# Antibody design review: biopolymer transporter ExbD from Zunongwangia

Target sequence: MGINAQSSIENNNVFYLNVFINANKTIYVEEEKTSFQDVQNQVTKMLRKQPFKLDQQIIFRIFGDKDLDMGYIIDVNAEMRKAIQENIKTERYLLETKKLNIDGQNWFQKIDLKALKQ

Starting antibody Fv, with heavy and light chains each numbered sequentially: VH: EVQLVESGGGLVQPGRSLKLSCLASGSTSSIGQMKWIRQAPGKGLEWVASIYRDTGNTYYADTVKGRFTISRDNARNTLYLQMTSLRSEDTALYYCAAEPSPAYLEAIYFWGPGTVVTVSS VL: EIVLTQSPTTMAASPGEKVTLNCLASSSVDIITWYQQKSGASPKLWIYGTSNLASGVPNRFSGSGSGTSYSLAISSMEAEDVATYYCLHDLNGNTGTFGAGTKLELK

The two are predicted to dock like this:
């Protein structure tokens, strides 16, 4: 059961960029349904909306259905990394999207991030 | 705070080479990308070349591609621009400039005072 | 290649006047960044990401636009605003093209 809001856990120097991949390989960059071919451009757009902050760390978080082929998750992450030429920490979380009733719309609000970090 | 100081400018003949240096000091670990930007006398700004800190990838304006090479010595905190086959239209004040991390915003926050390159017979 | 056309080339404004400087891109771009350069000085970052003021920029400045049409505005001209303003097109953070600049003078 997810209770985390996108804005509720961030420290001042870290910006999290969150991506969801459902069991059908549908990708959401934040709230935007995004084709694989558009992942780089969509991540770029999301990064550029942020106010400038000196020494800001960027962390990618990828939330994928547990039954996804790991190669697909790796390929999506590779597309995300093309959007920025800095060393980017990536956190990866696997979830049972059917069991949690997560399909894509408002997906981040449905995730219990603390439970997933166990 | 970051400070940038360029050096190596001078008067050279067309067809010759010149290497510019830019020493970065202060909180240099915050720099995500460095650039050379030039300004011809009485003219506007022109981006010349960029290099990213983490990947080392380099990018060049079409006007200098094949003639100029940007490089960086991270241990010395020094940026270089090797210029070859110089032309009169390369005459300019050359700025060393830097974008702090994260370097995806084109927020060129740090600028040096520039070093003058004059290409003339 | 994207070409940025700044207009007007030169503008004069009295203290207190509203000022608008324009930057027109030859095709659609996602953001425009602005730089201020005073005579004899290095450029300074002024507005980034189209509308965000850089550190130390007075609140009388603003940036706006989308697609091909972008602007920098000053709600009330002050003598310290005399400078040349350059817009910069951002090619996904890898390369850039400057406009030719607008010289803002005090009337």

All structures and binding outcomes here were computed, not measured.

## 1. Heavy Tyr52Phe

The first mutation changed heavy tyrosine 52 to phenylalanine in CDR-H2, where the tyrosine rested against target Gln85. The variant was predicted to bind more tightly than the starting design and became the baseline.

Phenylalanine kept that contact, and heavy Tyr104 gained a hydrogen bond to the backbone of target Leu47. The lost hydroxyl had made no bond to the target, so the ring was probably the useful part.

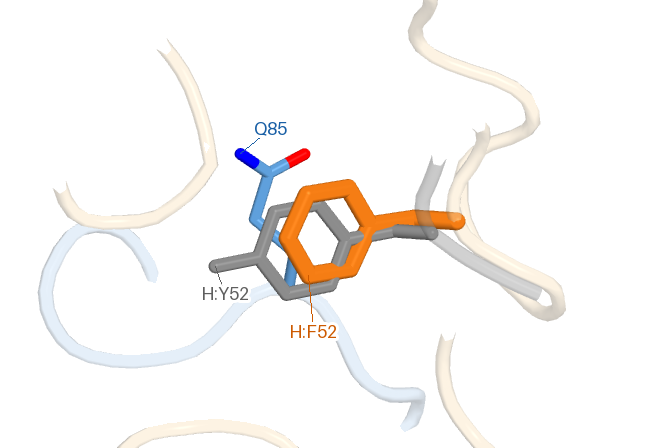
Heavy Tyr52Phe beside target Gln85, with the old side chain gray, the new one orange and target residues blue. Only one of the repeated predictions is pictured each time, with dashes for its possible hydrogen bonds; the text goes by what most predictions agree on, which may be fewer bonds.

## 2. Light Ile31Val

This variant changed light isoleucine 31 to valine in CDR-L1. The isoleucine lay against Arg48 on a target helix. The predicted effect on binding was negligible, and the baseline stood.

The shorter valine had no consistent target contact, suggesting that this packing contributed little.

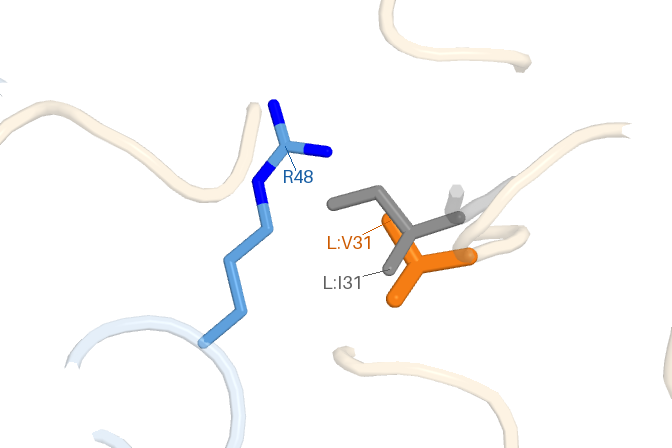
Light Ile31Val beside target Arg48.

## 3. Heavy Tyr104Arg

In CDR-H3, the mutation was heavy tyrosine 104 to arginine. The tyrosine touched target Leu47, Arg48, Ile58 and Ile84 and hydrogen-bonded to the Leu47 backbone. Variant and baseline were predicted to bind about equally, so tyrosine stayed.

Arginine kept only the Leu47 contacts but added a bond to the target Gln50 backbone, while light Asp30 and Tyr48 gained packing on target Arg48 and Pro51, respectively. These gains may have offset the lost ring.

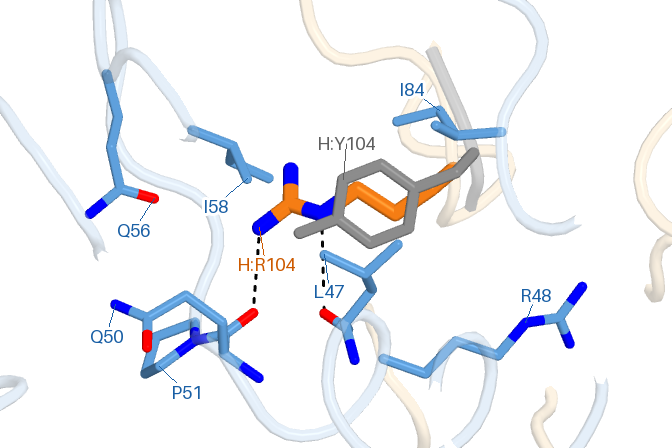
Heavy Tyr104Arg among target residues including Leu47, Arg48, Gln50 and Ile58.

## 4. Heavy Tyr109Gly

Changing heavy tyrosine 109 to glycine removed a CDR-H3 ring that lay against target Phe52. With glycine swapped in, predicted binding matched the baseline, which was retained.

The Phe52 contact disappeared, as did the bond from heavy Tyr104 to the target Leu47 backbone. Neither seemed essential in this design.

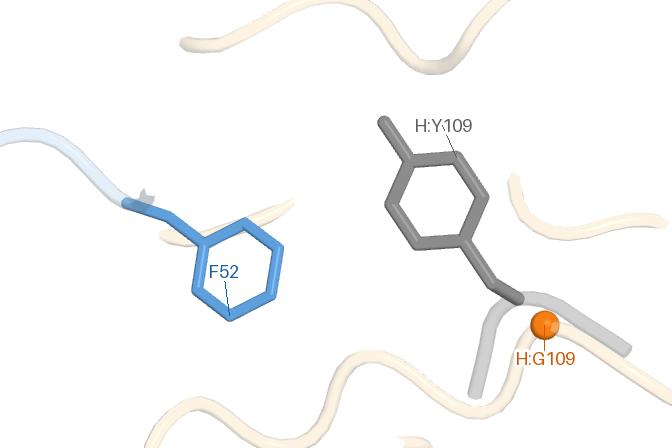
Heavy Tyr109Gly beside target Phe52.

## 5. Heavy Asp54Asn

This variant changed heavy aspartate 54 to asparagine in CDR-H2. The aspartate touched target Glu86 and Asn87 and hydrogen-bonded to the Asn87 backbone, despite sharing the negative charge of Glu86. Predicted binding was far weaker than the baseline, and the mutation was dropped.

The complex could not be modelled reliably. Removing a like charge might have seemed helpful, but the carboxylate may have mattered more as a strong hydrogen-bond acceptor.

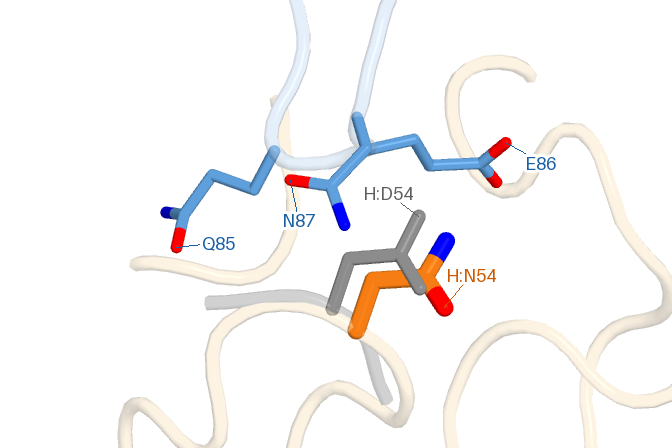
Heavy Asp54Asn near target Gln85, Glu86 and Asn87.

## 6. Light Tyr48Glu and Asn92Ile

Two mutations came together: light tyrosine 48 to glutamate in the framework and light asparagine 92 to isoleucine in CDR-L3. The tyrosine contacted target Phe52, while the asparagine only grazed target Arg48. The prediction was a large loss of binding, leaving the baseline unchanged.

No dependable binding arrangement emerged. A charge beside the nonpolar Phe52 ring may have been costly, but neither mutation was tested alone.

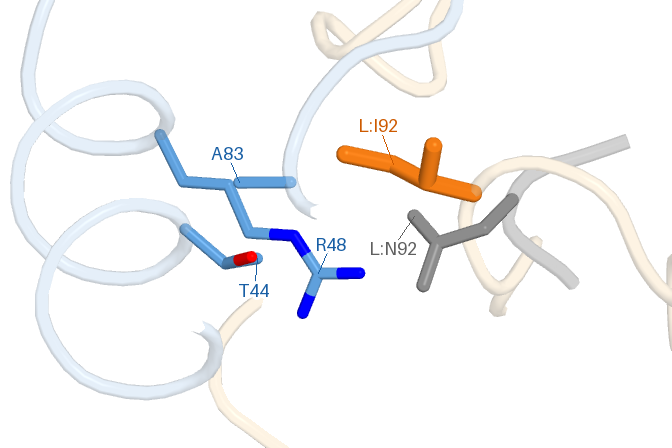
Light Asn92Ile near target Thr44, Arg48 and Ala83.

## 7. Heavy Tyr104His and light Tyr48Pro

This variant paired heavy tyrosine 104 to histidine with light tyrosine 48 to proline. The heavy tyrosine bonded to the target Leu47 backbone and touched Leu47, Arg48, Ile58 and Ile84; the light one touched target Phe52. The pair was predicted to bind more tightly than the baseline and replaced it.

Histidine kept the backbone bond with less packing, and proline still met Phe52. Heavy Pro102, Ala107 and Tyr109 gained contacts with target Gln56, Phe52 and Leu54, respectively. Smaller side chains may have let CDR-H3 settle closer, though neither mutation could be credited separately.

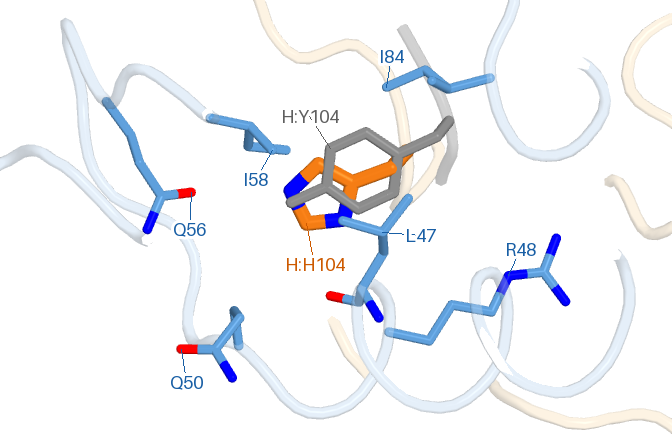
Heavy Tyr104His among target residues including Leu47, Arg48, Ile58 and Ile84.

## 8. Heavy Phe52Leu

Changing heavy phenylalanine 52 to leucine replaced the ring against target Gln85 with a branched side chain. The modelled result was weaker binding, so phenylalanine stayed.

Leucine still touched Gln85, and heavy Glu106 gained a salt bridge with target Arg48. However, heavy Thr55 lost its hydrogen bond to Gln85, and heavy His104 its bond to the target Leu47 backbone. A flat ring may have positioned Gln85 better.

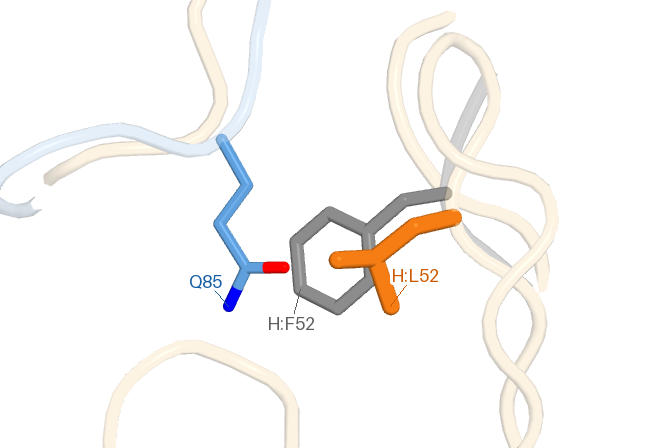
Heavy Phe52Leu beside target Gln85.

## 9. Heavy Phe52Trp and Ser101Asp

The mutations were heavy phenylalanine 52 to tryptophan and, in CDR-H3, heavy serine 101 to aspartate. The phenylalanine touched target Gln85, and the serine hydrogen-bonded to target Glu86. The variant was expected to bind far less tightly than the baseline and was discarded.

Its placement on the target was uncertain. Aspartate would have replaced a hydrogen-bond donor with a charge that repels Glu86, and tryptophan may have been too bulky. Either could have been responsible.

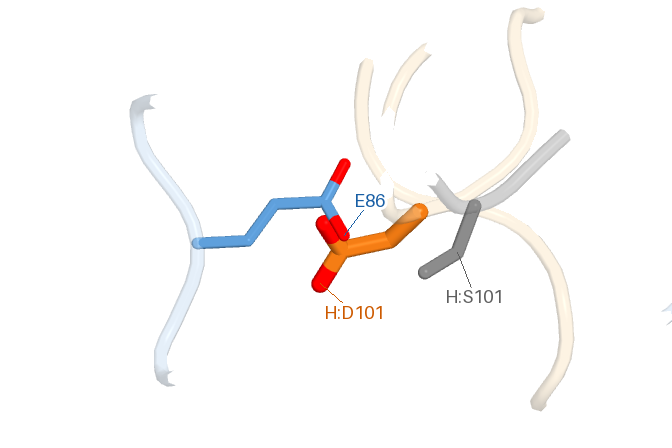
Heavy Ser101Asp beside target Glu86, with the variant laid onto the earlier design's pose.

## 10. Heavy Pro102Leu

This variant changed heavy proline 102 to leucine. The CDR-H3 proline sat against target Gln56 and the strand residue Ile58. Predicted binding fell sharply, and proline was kept.

No reliable complex was obtained. Leucine may have crowded the site or relaxed a loop shape that the proline ring had held.

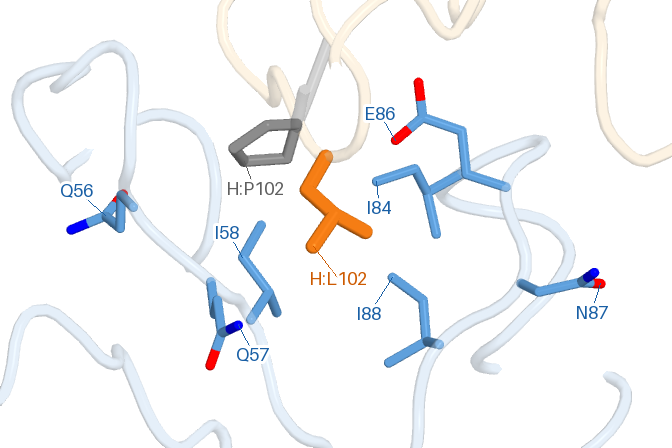
Heavy Pro102Leu among target residues including Gln56, Ile58, Ile84 and Glu86.

## 11. Heavy Asn57Leu

In CDR-H2, the mutation was heavy asparagine 57 to leucine. The asparagine hydrogen-bonded to target Gln85. Against the baseline, the variant was predicted to bind more weakly, and it was set aside.

Leucine only brushed Gln85. Heavy Thr55 and Tyr59 also lost their bonds to Gln85, and light Asp90 lost a backbone hydrogen bond with target Arg48. The polar groups around Gln85 probably worked as a network that a nonpolar side chain could not support.

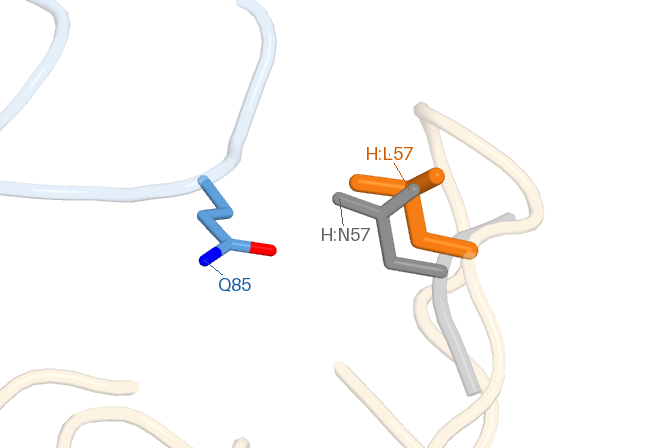
Heavy Asn57Leu beside target Gln85.

## 12. Heavy Glu99Leu

This variant changed heavy glutamate 99 to leucine near the base of CDR-H3, where the glutamate had no consistent target contact. With leucine swapped in, the antibody was predicted to bind more tightly and became the baseline.

Leucine made no consistent contact either, but heavy His104 gained a backbone hydrogen bond with target Arg48, and light Leu91 came to rest against that arginine. The effect was presumably indirect, perhaps through better packing beneath the loop.

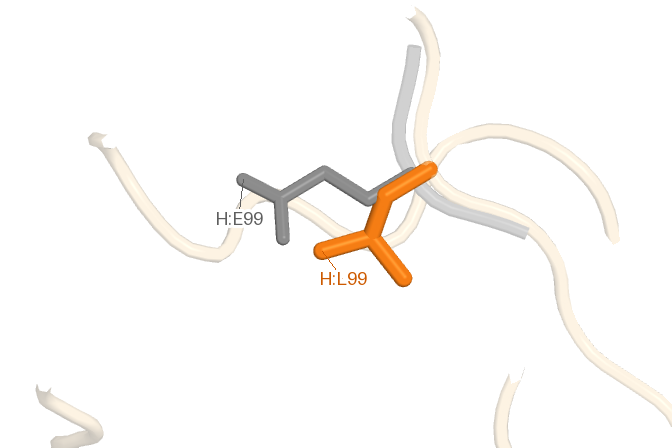
Heavy Glu99Leu, with no target residue close enough to be drawn.

## 13. Heavy Pro100Lys and Tyr109Glu

The mutations were heavy proline 100 to lysine and heavy tyrosine 109 to glutamate. Both original CDR-H3 residues lay against target Phe52 and Leu54. The variant was expected to bind less tightly than the baseline and was not kept.

Lysine formed a salt bridge with target Asp55 and glutamate still touched Leu54, but both left Phe52. Heavy Ser101 and Ala103 lost their hydrogen bonds to target Glu86, and heavy Pro102 exchanged target Gln56 for Ile84. Ala103 gained contacts with target Leu47 and Arg48. The loop appeared to have shifted, with the new contacts failing to repay the losses.

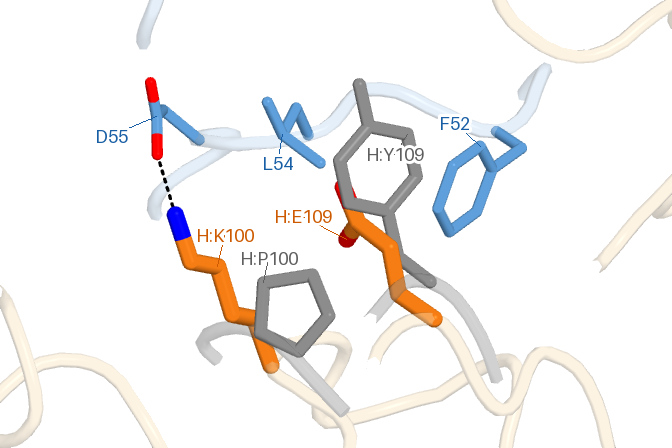
Heavy Pro100Lys and Tyr109Glu near target Phe52, Leu54 and Asp55.

## 14. Heavy Tyr59Leu and Tyr109Gln

This variant combined heavy tyrosine 59 to leucine in CDR-H2 with heavy tyrosine 109 to glutamine. The first tyrosine hydrogen-bonded to target Gln85; the second touched target Phe52 and Leu54. The prediction was much weaker binding, so the baseline stood.

Leucine lost steady contact with the target, and glutamine only skimmed Phe52 and Leu54. Since heavy position 109 had tolerated glycine, the lost Gln85 bond was the likelier cause, though that tolerance was seen in an earlier baseline.

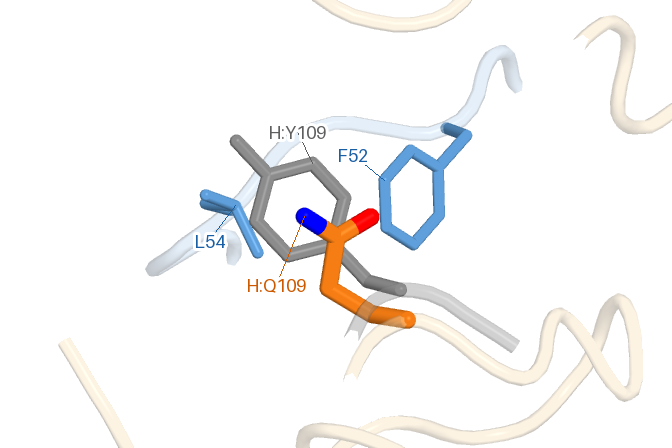
Heavy Tyr109Gln near target Phe52 and Leu54.

## 15. Heavy Ala107Gly

Changing heavy alanine 107 to glycine removed a methyl group from a CDR-H3 residue touching target Phe52. The variant was predicted to bind far more weakly than the baseline, and alanine stayed.

The model gave no trustworthy complex. One small contact hardly explained so large a loss, so added loop flexibility may have contributed.

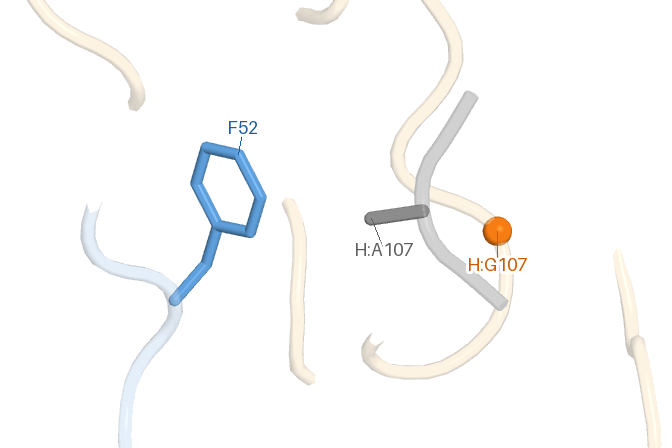
Heavy Ala107Gly beside target Phe52, with the variant laid onto the earlier design's pose.

## 16. Heavy Phe52Tyr and Asp54Ser

This variant paired heavy phenylalanine 52 to tyrosine with heavy aspartate 54 to serine. The phenylalanine touched target Gln85; the aspartate touched target Glu86 and Asn87 and bonded to the Asn87 backbone. With both swapped in, predicted binding was far weaker, and the baseline was retained.

Tyrosine still met Gln85, but serine kept only the Glu86 contact. Both mutations probably contributed: tyrosine had already fared worse than phenylalanine, and asparagine had been a very poor substitute for the aspartate.

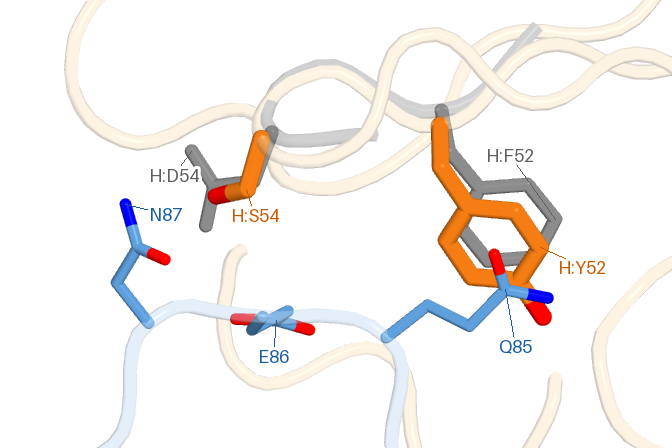
Heavy Asp54Ser and Phe52Tyr near target Gln85, Glu86 and Asn87.

## The final design and what the predictions favored

The best design was variant 12, carrying heavy Tyr52Phe, Glu99Leu and Tyr104His with light Tyr48Pro. It was predicted to bind far more tightly than the starting design, with a confidently modelled interface.

Final sequence: VH: EVQLVESGGGLVQPGRSLKLSCLASGSTSSIGQMKWIRQAPGKGLEWVASIFRDTGNTYYADTVKGRFTISRDNARNTLYLQMTSLRSEDTALYYCAALPSPAHLEAIYFWGPGTVVTVSS VL: EIVLTQSPTTMAASPGEKVTLNCLASSSVDIITWYQQKSGASPKLWIPGTSNLASGVPNRFSGSGSGTSYSLAISSMEAEDVATYYCLHDLNGNTGTFGAGTKLELK

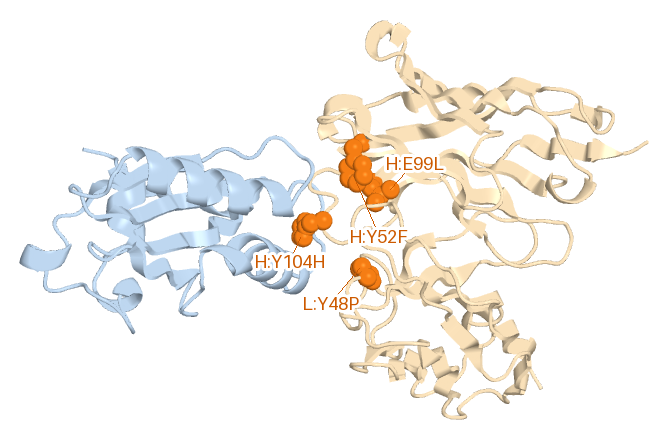
The final complex, with the target pale blue, the antibody pale orange and side chains that differ from the start shown as orange spheres.

At the target's Gln85–Asn87 loop, the predictions favored phenylalanine at heavy 52 and hydrogen-bonding side chains around Gln85: heavy Thr55, Asn57 and Tyr59. They also favored heavy Asp54 against the Asn87 backbone, despite the nearby like charge, and the hydroxyl donor of heavy Ser101 facing Glu86.

Around target Phe52, Leu54 and Ile58, the favored residues were compact and nonpolar: heavy Pro100, Pro102 and Ala107, with light Pro48. Heavy 104 bonded to the target Leu47 backbone as tyrosine, arginine or histidine, with histidine favored alongside light Pro48. Light Asp30 supplied a salt bridge to target Arg48, and heavy Leu99 appeared to help from behind the interface. Light 31 and heavy 109 tolerated smaller side chains in an early baseline.

The changes to avoid, by these predictions, were replacing heavy Asp54, putting leucine in place of the Gln85 partners, and altering heavy Pro102 or Ala107. New charges beside target Phe52 or Glu86 also fared poorly, although they were tested only in paired mutations.